# Nanobody mutations against the FdxN element excision controlling factor protein

The target is the bacterial FdxN element excision controlling factor protein.

Target sequence: MDCQVESYQAIAQEIINDYARYQPSLGEIELRAIADGDSYLLISFGWNGDRRVHSTIIHLRIVDGKFWIERDETEEGVTQDLLERNVPKSDIVLAFYHPEDRKLTEFANA

Starting nanobody, numbered sequentially along the chain: QVQLQESGGGLVQPGGSLRLSCAASGDMKRFVEVGWYRQAPGHQRELVAVKPRFLGPMYTESVKGRFTISRDNARKMVYLQMNSLKPEDTAVYYCNARKFPGLRSPGDEYDYWGQGTQVTVSS

Folding the sequences together gives this model.
């Protein structure tokens, strides 16, 4: 349990750090990886011309040895990044779905 | 190995429209950004439009409001809808895809380019 939690913490940190290294070819947008406790965030902010850009792209939590995906604005989902790192579906909660809707997925309810 | 192939270029009158397509031979889900660039004779290749994987589309000022970039990961396609075309839009248009570094070392990105498709707007 503790070894797996430490491994999952490293995976979460690596994922948001990897996303944060991306530099868009156009616009003045910055991506920042922020971790506090077992919460991991990727924030975008900056300017697209005169338009203010500011949003949370990814919000992952580690709760009781499982990944809770609270927010994911990526097109294919951060779930794919977790699966590619051999996180089993039973350790992933799609927290952006209502609990009743999670029962219809192959992922964990809680 | 990813290959990109553009199509949809041609000759059009000012004010007309064209839709460029770019077919990818690989999994587009791992590209952090897809885009269109163009190069007119005697000029450097310039950015036209990009669609980041997890941000909205972005356009250079000269095409904003006239061009729309989109991607269809299921069909492995990138599109550029070009409306209200002007003679200064005449160029060879190139599809570009940048692979997500993911688990790779920082700063290592893979750029993939198509062969280009000619767009000519008659003056």
């Amino acid at each position: 349990m503790d070894c797996q939690v430490e491994s999952y913490q490293a995976i979460a940190q690596e994922i948001i750090n990897d996303y944060a290294r991306y530099q868009p070819s156009l616009g003045e947008i910055e991506l920042r990886a922020i971790a506090d406790g077992d919460s991991y965030l990727l924030i975008s902010f900056g300017w697209n011309g005169d338009r203010r850009v500011h949003s949370t792209i990814i919000h992952l939590r580690i709760v009781d040895g499982k990944f809770w995906i609270e927010r994911d604005e990526t097109e294919e989902g951060v779930t794919q990044d977790l699966l590619e790192r051999n996180v089993p579906k039973s350790d992933i909660v799609l927290a952006f779905y209502h609990p009743e809707d999670r029962k219809l997925t192959e992922f964990a309810n809680a | 190995q990813v290959q990109l192939q553009e199509s949809g270029g041609g000759l059009v009158q000012p004010g007309g429209s064209l839709r460029l397509s770019c077919a990818a031979s690989g999994d587009m889900k791992r590209f952090v950004e897809v885009g269109w660039y163009r190069q007119a004779p005697g000029h450097q290749r310039e950015l036209v439009a990009v669609k980041p994987r997890f941000l909205g589309p972005m356009y250079t000022e000269s095409v904003k409001g006239r061009f729309t970039i989109s991607r269809d990961n299921a069909r492995k396609m990138v599109y550029l809808q070009m409306n209200s075309l002007k003679p200064e839009d005449t160029a060879v248009y190139y599809c570009n895809a940048r692979k997500f570094p993911g688990l790779r070392s920082p700063g290592d990105e893979y750029d993939y380019w198509g062969q280009g498709t000619q767009v000519t707007v008659s003056s």

All structures and binding effects here are computed, and it would take experiments to confirm them.

## CDR2 and its neighboring loops

The first mutant is K29→R + P57→Q + M58→Y + G102→Y. In the starting binder, K29 lies against target E76 and M58 against target P24 and L26, while P57 grazes target N48 and G102 grazes target D18. What follows for predicted binding is severe impairment. The mutant has no reliable placement on the target, so its contacts cannot show which mutation is responsible. The starting design remains the incumbent, the best design so far.

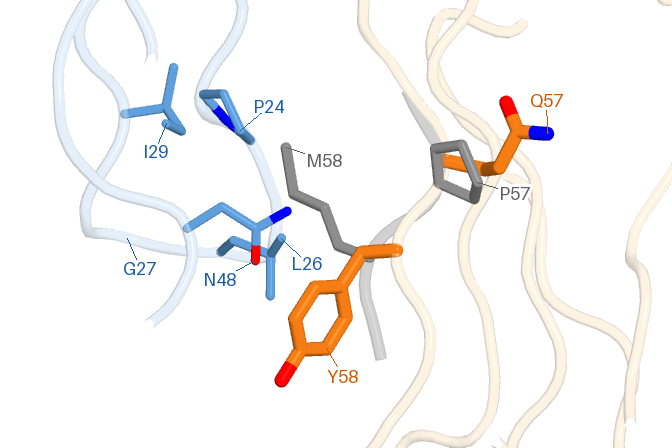
Binder M58→Y + P57→Q near target P24, L26, I29 and N48, with old side chains gray, new ones orange and target residues blue. These views use one predicted model apiece and draw its polar contacts as dashes; a bond that most other predictions lack is treated as absent in the text.

Next is V50→T + F54→H + G102→A + L103→I. Binder F54, in CDR2, nestles among target Y19, Y22, L31, I57 and T74, whereas the other three make only glancing contact. After these mutations, the binder is predicted to hold the target far more loosely than the incumbent does. No dependable bound structure emerges. A polar histidine may suit this largely hydrophobic pocket poorly, though its effect is not isolated.

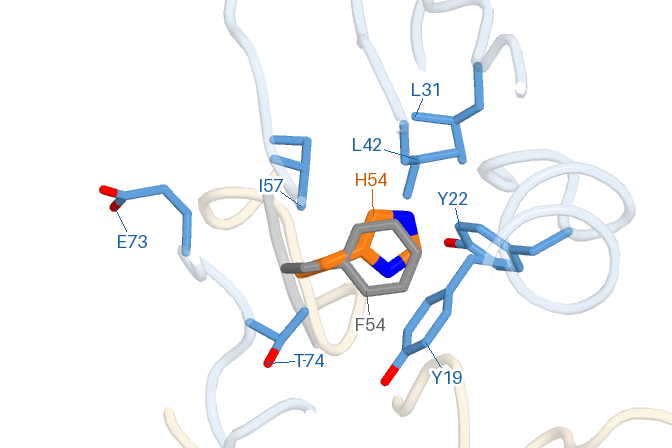
Binder F54→H among target Y19, Y22, L31, I57 and T74.

## Around target Y19, Y22 and R21

Under evaluation is V32→I, in CDR1, where the binder's valine rests on target Y22. The result is modelled as a tighter binder than the incumbent. I32 keeps that contact and also reaches target Y19, although binder R53 stops leaning on Y19. The extra carbon probably fills space beside the aromatic rings, and I32 is carried forward.

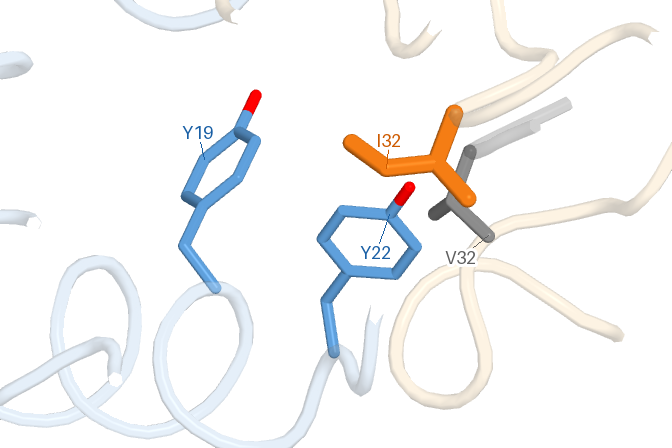
Binder V32→I beside target Y19 and Y22.

Mutant E33→W + P52→L + R53→Q + M58→I spans CDR1 and CDR2. Binder E33 hydrogen-bonds to target Y22 and S25, P52 touches target Y22, R53 bonds to the target's T74 backbone, and M58 now meets target L26, I29 and N48. For this mutant, we'd expect binding to be far weaker than the incumbent's. Its position on the target is uncertain. Losing E33's hydrogen bonds is one plausible cause among several.

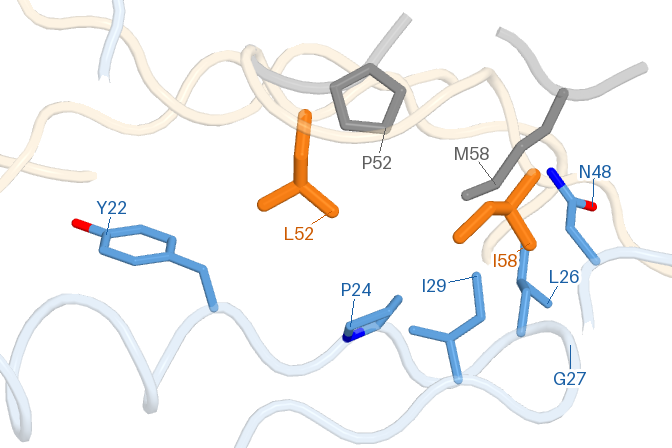
Binder M58→I + P52→L near target Y22, P24, L26, I29 and N48.

Mutation P101→I replaces a CDR3 proline that just brushes target R21. Predicted binding is preserved, and the incumbent stays. I101 finds no lasting contact. Elsewhere, binder L103 settles on target D18, and binder R104 approaches the like-charged target R85. These shifts may offset each other, or position 101 may simply matter little.

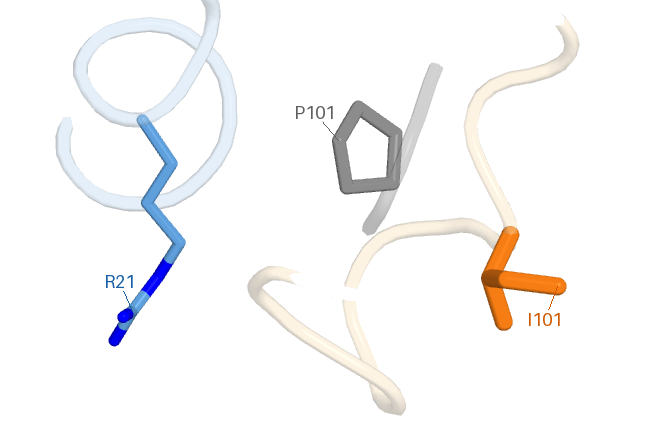
Binder P101→I near target R21.

## The target's Y22–I29 loop and R51

The binder is changed by L55→Y, at a CDR2 leucine that sits against target I29. The computed consequence is a large impairment, and leucine stays. No trustworthy pose is found, but a longer, rigid ring with a polar tip may not fit where the aliphatic side chain does.

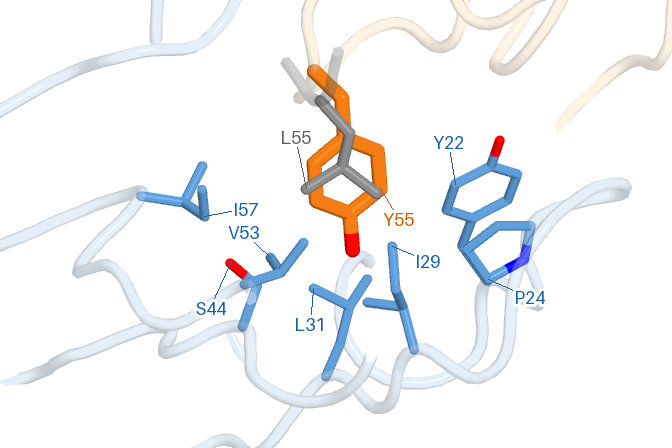
Binder L55→Y among target Y22, P24, I29, L31 and V53.

In G56→D + R98→E, the binder's CDR2 glycine skims target R51, and its CDR3 arginine hydrogen-bonds to target S25 and the Q23 backbone. After both mutations, the binder is predicted to grip the target more tightly than the incumbent does. D56 lies against target R51 and forms a salt bridge with it, E98 only grazes target Y22 and S25, and binder K29 loses a salt bridge to target E76. The new charge pair plausibly outweighs the losses, although this mutant cannot separate the two mutations. Both are carried forward.

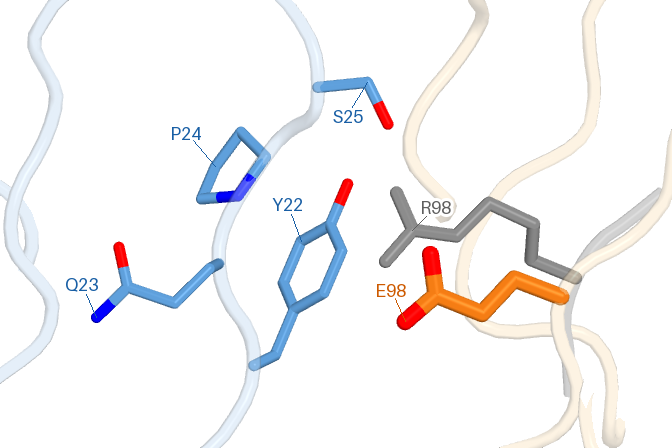
Binder R98→E beside target Y22, Q23, P24 and S25.

It is E33→D + R53→W that is evaluated next. Binder E33 hydrogen-bonds to target Y22 and S25, including the S25 backbone, and binder R53 currently bonds to target Y19. The mutant is computed to be a far looser binder than the incumbent, with no well-defined bound arrangement. Aspartate may be too short to keep the glutamate's bonds, or tryptophan too bulky for its site.

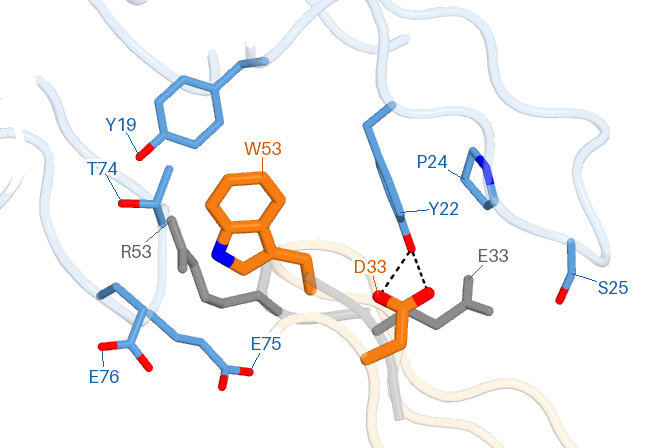
Binder E33→D + R53→W near target Y19, Y22, S25, T74 and E75.

## The target's E14–R21 helix and the adjoining pocket

Mutant F100→L + P101→F + G102→S rewrites a stretch of CDR3. Binder F100 rests on target D18 and Y19, while P101 lightly touches target R21, and G102 target D18 and R21. Here we'd expect stronger binding than the incumbent's. L100 keeps the phenylalanine's partners, and F101 and S102 make only faint contact. Elsewhere, binder R104 gains packing and a salt bridge with target E14, and binder T60 meets target L26. The benefit may therefore come indirectly, from a repositioned loop. All three mutations are carried forward.

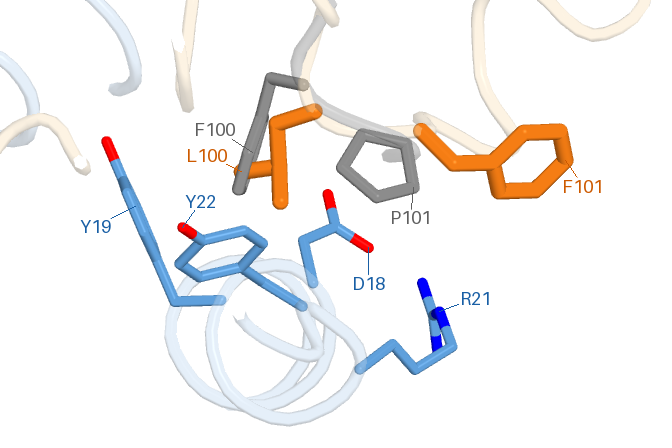
Binder F100→L + P101→F beside target D18, Y19, R21 and Y22.

Next comes I32→P + F54→L + L55→H. Binder I32 contacts target Y19 and Y22, F54 occupies the pocket those tyrosines help line, and L55 covers target P24 and I29. Predicted binding is greatly diminished. The mutant cannot be placed with confidence, probably because so much hydrophobic packing is disturbed at once. Proline could also distort CDR1.

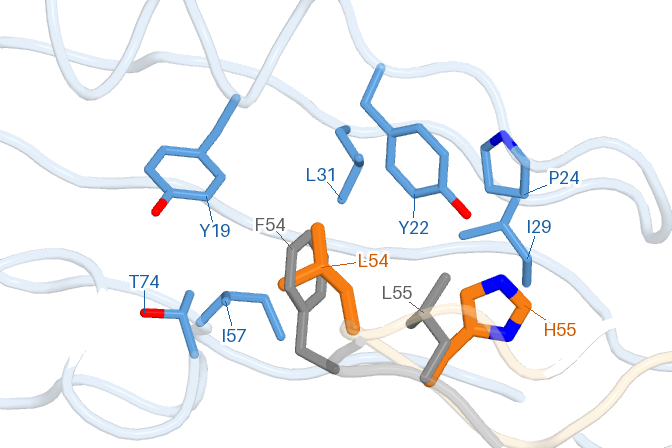
Binder F54→L + L55→H, laid onto the incumbent's pose, near target Y19, Y22, P24, I29 and L31.

The binder is now changed by F54→N alone, replacing the ring enclosed by target Y19, Y22, L31, I57 and T74. What follows is a large predicted impairment. No credible complex emerges, and this time position 54 is isolated as the cause. A small polar amide likely leaves the pocket underfilled. A need for a large nonpolar ring would also fit the histidine and leucine mutants.

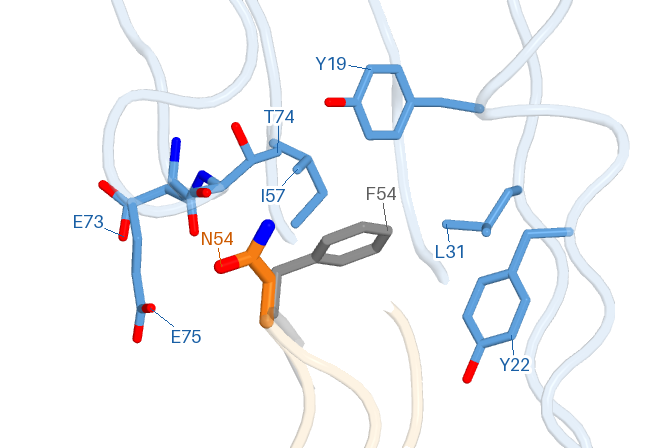
Binder F54→N, laid onto the incumbent's pose, among target Y19, Y22, L31, I57 and T74.

## Along CDR3

Mutation L103→V shortens a binder side chain in marginal contact with target R21. Afterward, the binder is predicted to hold on more loosely than the incumbent does. V103 has no persistent partner. Binder F101 gains packing on target R21 and binder S102 a hydrogen bond to target D18, but binder R104 loses its salt bridge to target E14 and binder T60 leaves target L26. In this background, the loop seems to give up more than it gains.

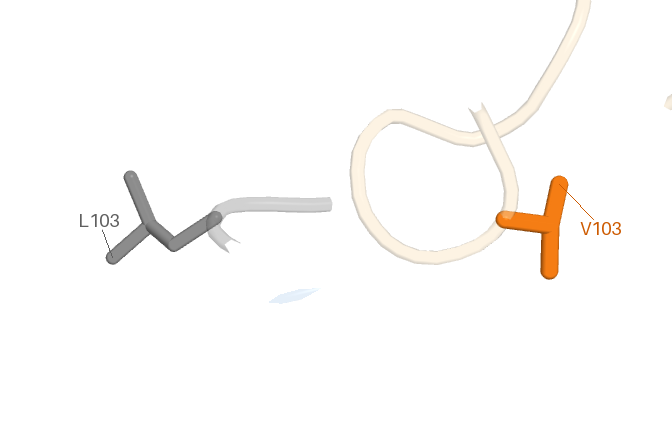
Binder L103→V, with the old binder laid onto the new pose and no target residue close enough to draw.

Under evaluation now is D108→G, at a binder aspartate with no stable target contact. The mutant is modelled as a looser binder than the incumbent. G108 is equally detached, yet binder F54, L55 and R104 lose packing on target Y22, P24 and E14, respectively, while binder F101 and S102 engage target R21 and D18. Glycine's flexibility may let CDR3 shift, with effects across the interface.

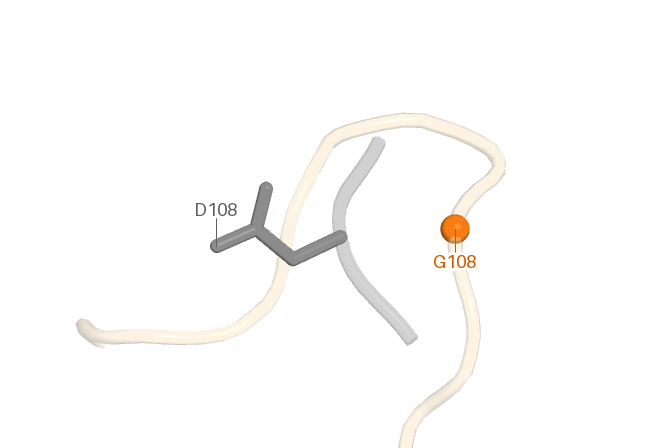
Binder D108→G, with the old binder laid onto the new pose and no target residue within drawing range.

In V50→Y + L100→I + L103→D, binder V50 starts against target L26, L100 against target D18 and Y19, and L103 at the fringe of target R21. For this mutant, expected binding is far weaker than the incumbent's. The pose is unresolved, leaving several possible causes: tyrosine could crowd target L26, isoleucine could fit the helix poorly, or aspartate could repel target E14 and D18.

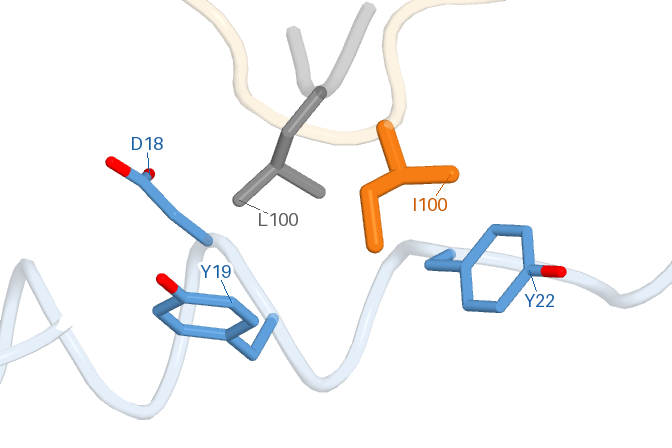
Binder L100→I, laid onto the incumbent's pose, beside target D18, Y19 and Y22.

## Facing target R51 and the tyrosines

Mutation D56→T replaces the CDR2 aspartate that forms a salt bridge with target R51. Predicted binding is diminished. T56 hydrogen-bonds to target N48 instead, and binder T60 loses contact with target L26. A neutral hydrogen bond apparently does not make up for the charge pair, so D56 stays.

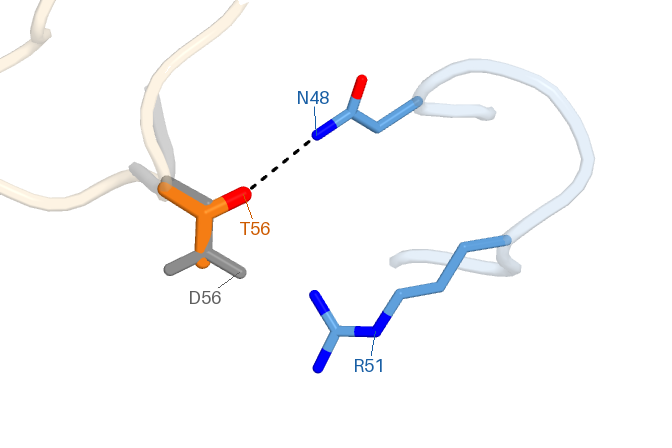
Binder D56→T near target N48 and R51.

The binder is changed by I32→T, where the CDR1 isoleucine spans target Y19 and Y22. The modelled effect is severe impairment. T32 reaches only Y22, and binder T60, L100 and R104 lose packing on target L26, Y19 and E14, respectively. New contacts from binder M58 to target P24 and from R104 to the target's E84 backbone do not compensate. Together with the valine comparison, this suggests that the site rewards both reach and nonpolar character.

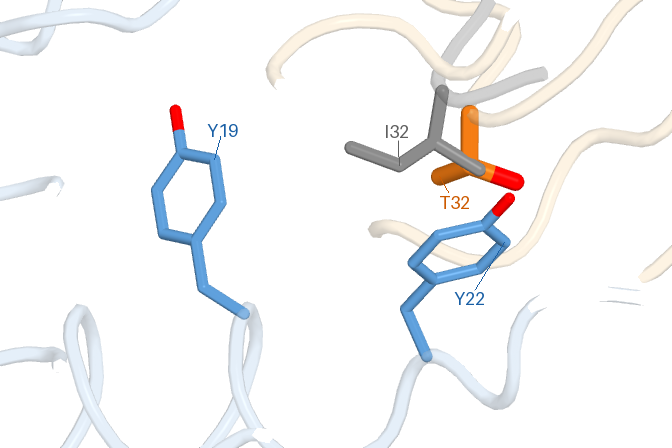
Binder I32→T beside target Y19 and Y22.

## The edges at target T74 and R21

Mutant F31→L + R53→K + L103→V + D111→H involves all three CDRs. Binder F31 and D111 have no steady partners, R53 lies on target T74 and bonds to its backbone, and L103 brushes target R21. After these mutations, the binder is predicted to hold the target more tightly than the incumbent does.

K53 keeps the arginine's contacts and adds target E75, V103 settles on target E14 and D18, and binder L31 and H111 remain unengaged. Binder E98 and F101 gain packing on target Y22 and R21, while binder T60 and L100 lose it on target L26 and D18. Since L103→V alone is unfavorable, its effect probably depends on the accompanying mutations. None can take sole credit, and all four are carried forward.

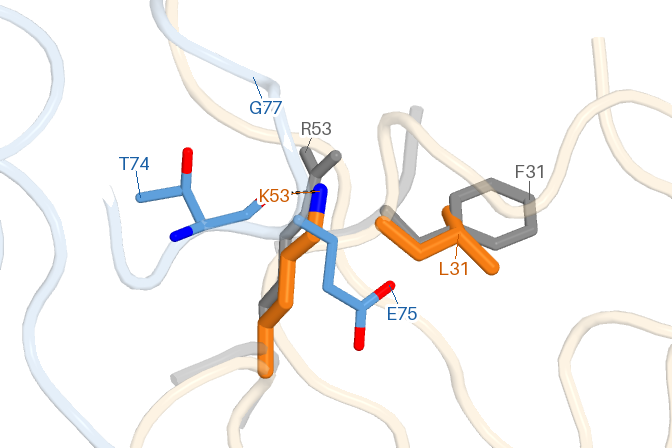
Binder R53→K + F31→L, shown with target T74, E75 and G77.

It is F101→R that is evaluated here, replacing a CDR3 ring that rests on target R21. The mutant is predicted to be about as tight a binder as the incumbent, which is retained. R101 only skims target D18 and R21. Binder S102 gains a hydrogen bond to target D18, and binder P57 loses its backbone bond to target N48. As with isoleucine earlier, position 101 appears tolerant.

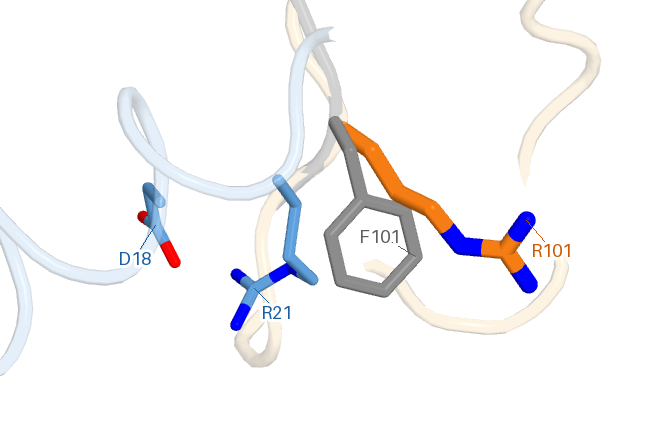
Binder F101→R near target D18 and R21.

## The whole interface

The best design combines F31→L + V32→I + R53→K + G56→D + R98→E + F100→L + P101→F + G102→S + L103→V + D111→H. Its predicted binding is far better than the starting design's, and its interface is modelled with confidence.

Final sequence: QVQLQESGGGLVQPGGSLRLSCAASGDMKRLIEVGWYRQAPGHQRELVAVKPKFLDPMYTESVKGRFTISRDNARKMVYLQMNSLKPEDTAVYYCNAEKLFSVRSPGDEYHYWGQGTQVTVSS

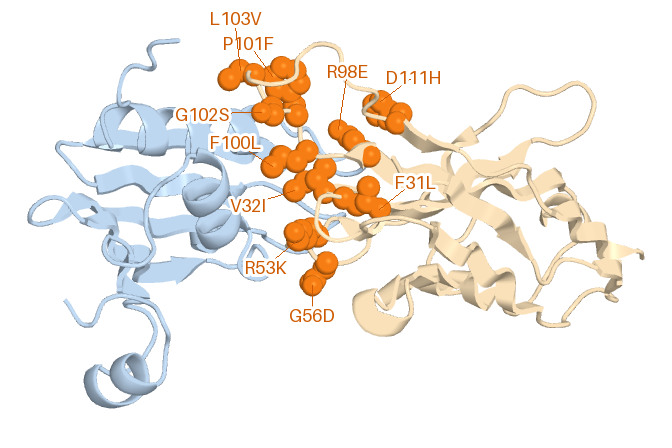
The final complex, with the target pale blue, the binder pale orange and side chains that differ from the start as orange spheres.

The predictions favor a hydrophobic core around target Y19 and Y22. The clearest evidence supports binder F54 in the pocket, I32 across the tyrosines, and the aliphatic L55 against target P24 and I29. Binder E33, hydrogen-bonded to target Y22 and S25, also looks worth keeping, as do the nonpolar V50, P52, M58 and L100, although these are only mutated in combinations.

Around that core, the predictions favor complementary charges. Binder R104 pairs with target E6 and E14, and binder K53 lies along target T74 and E75. Aspartate is preferred to threonine at binder position 56, near target R51, though that salt bridge is not among the final design's contacts. Binder position 101 accepts varied side chains, whereas the choice at 103 depends on context.

The changes to avoid, by these predictions, are small polar side chains at binder positions 32 and 54, a bulky tyrosine at 55, and glycine at 108, a position that seems to support the interface without steadily touching the target.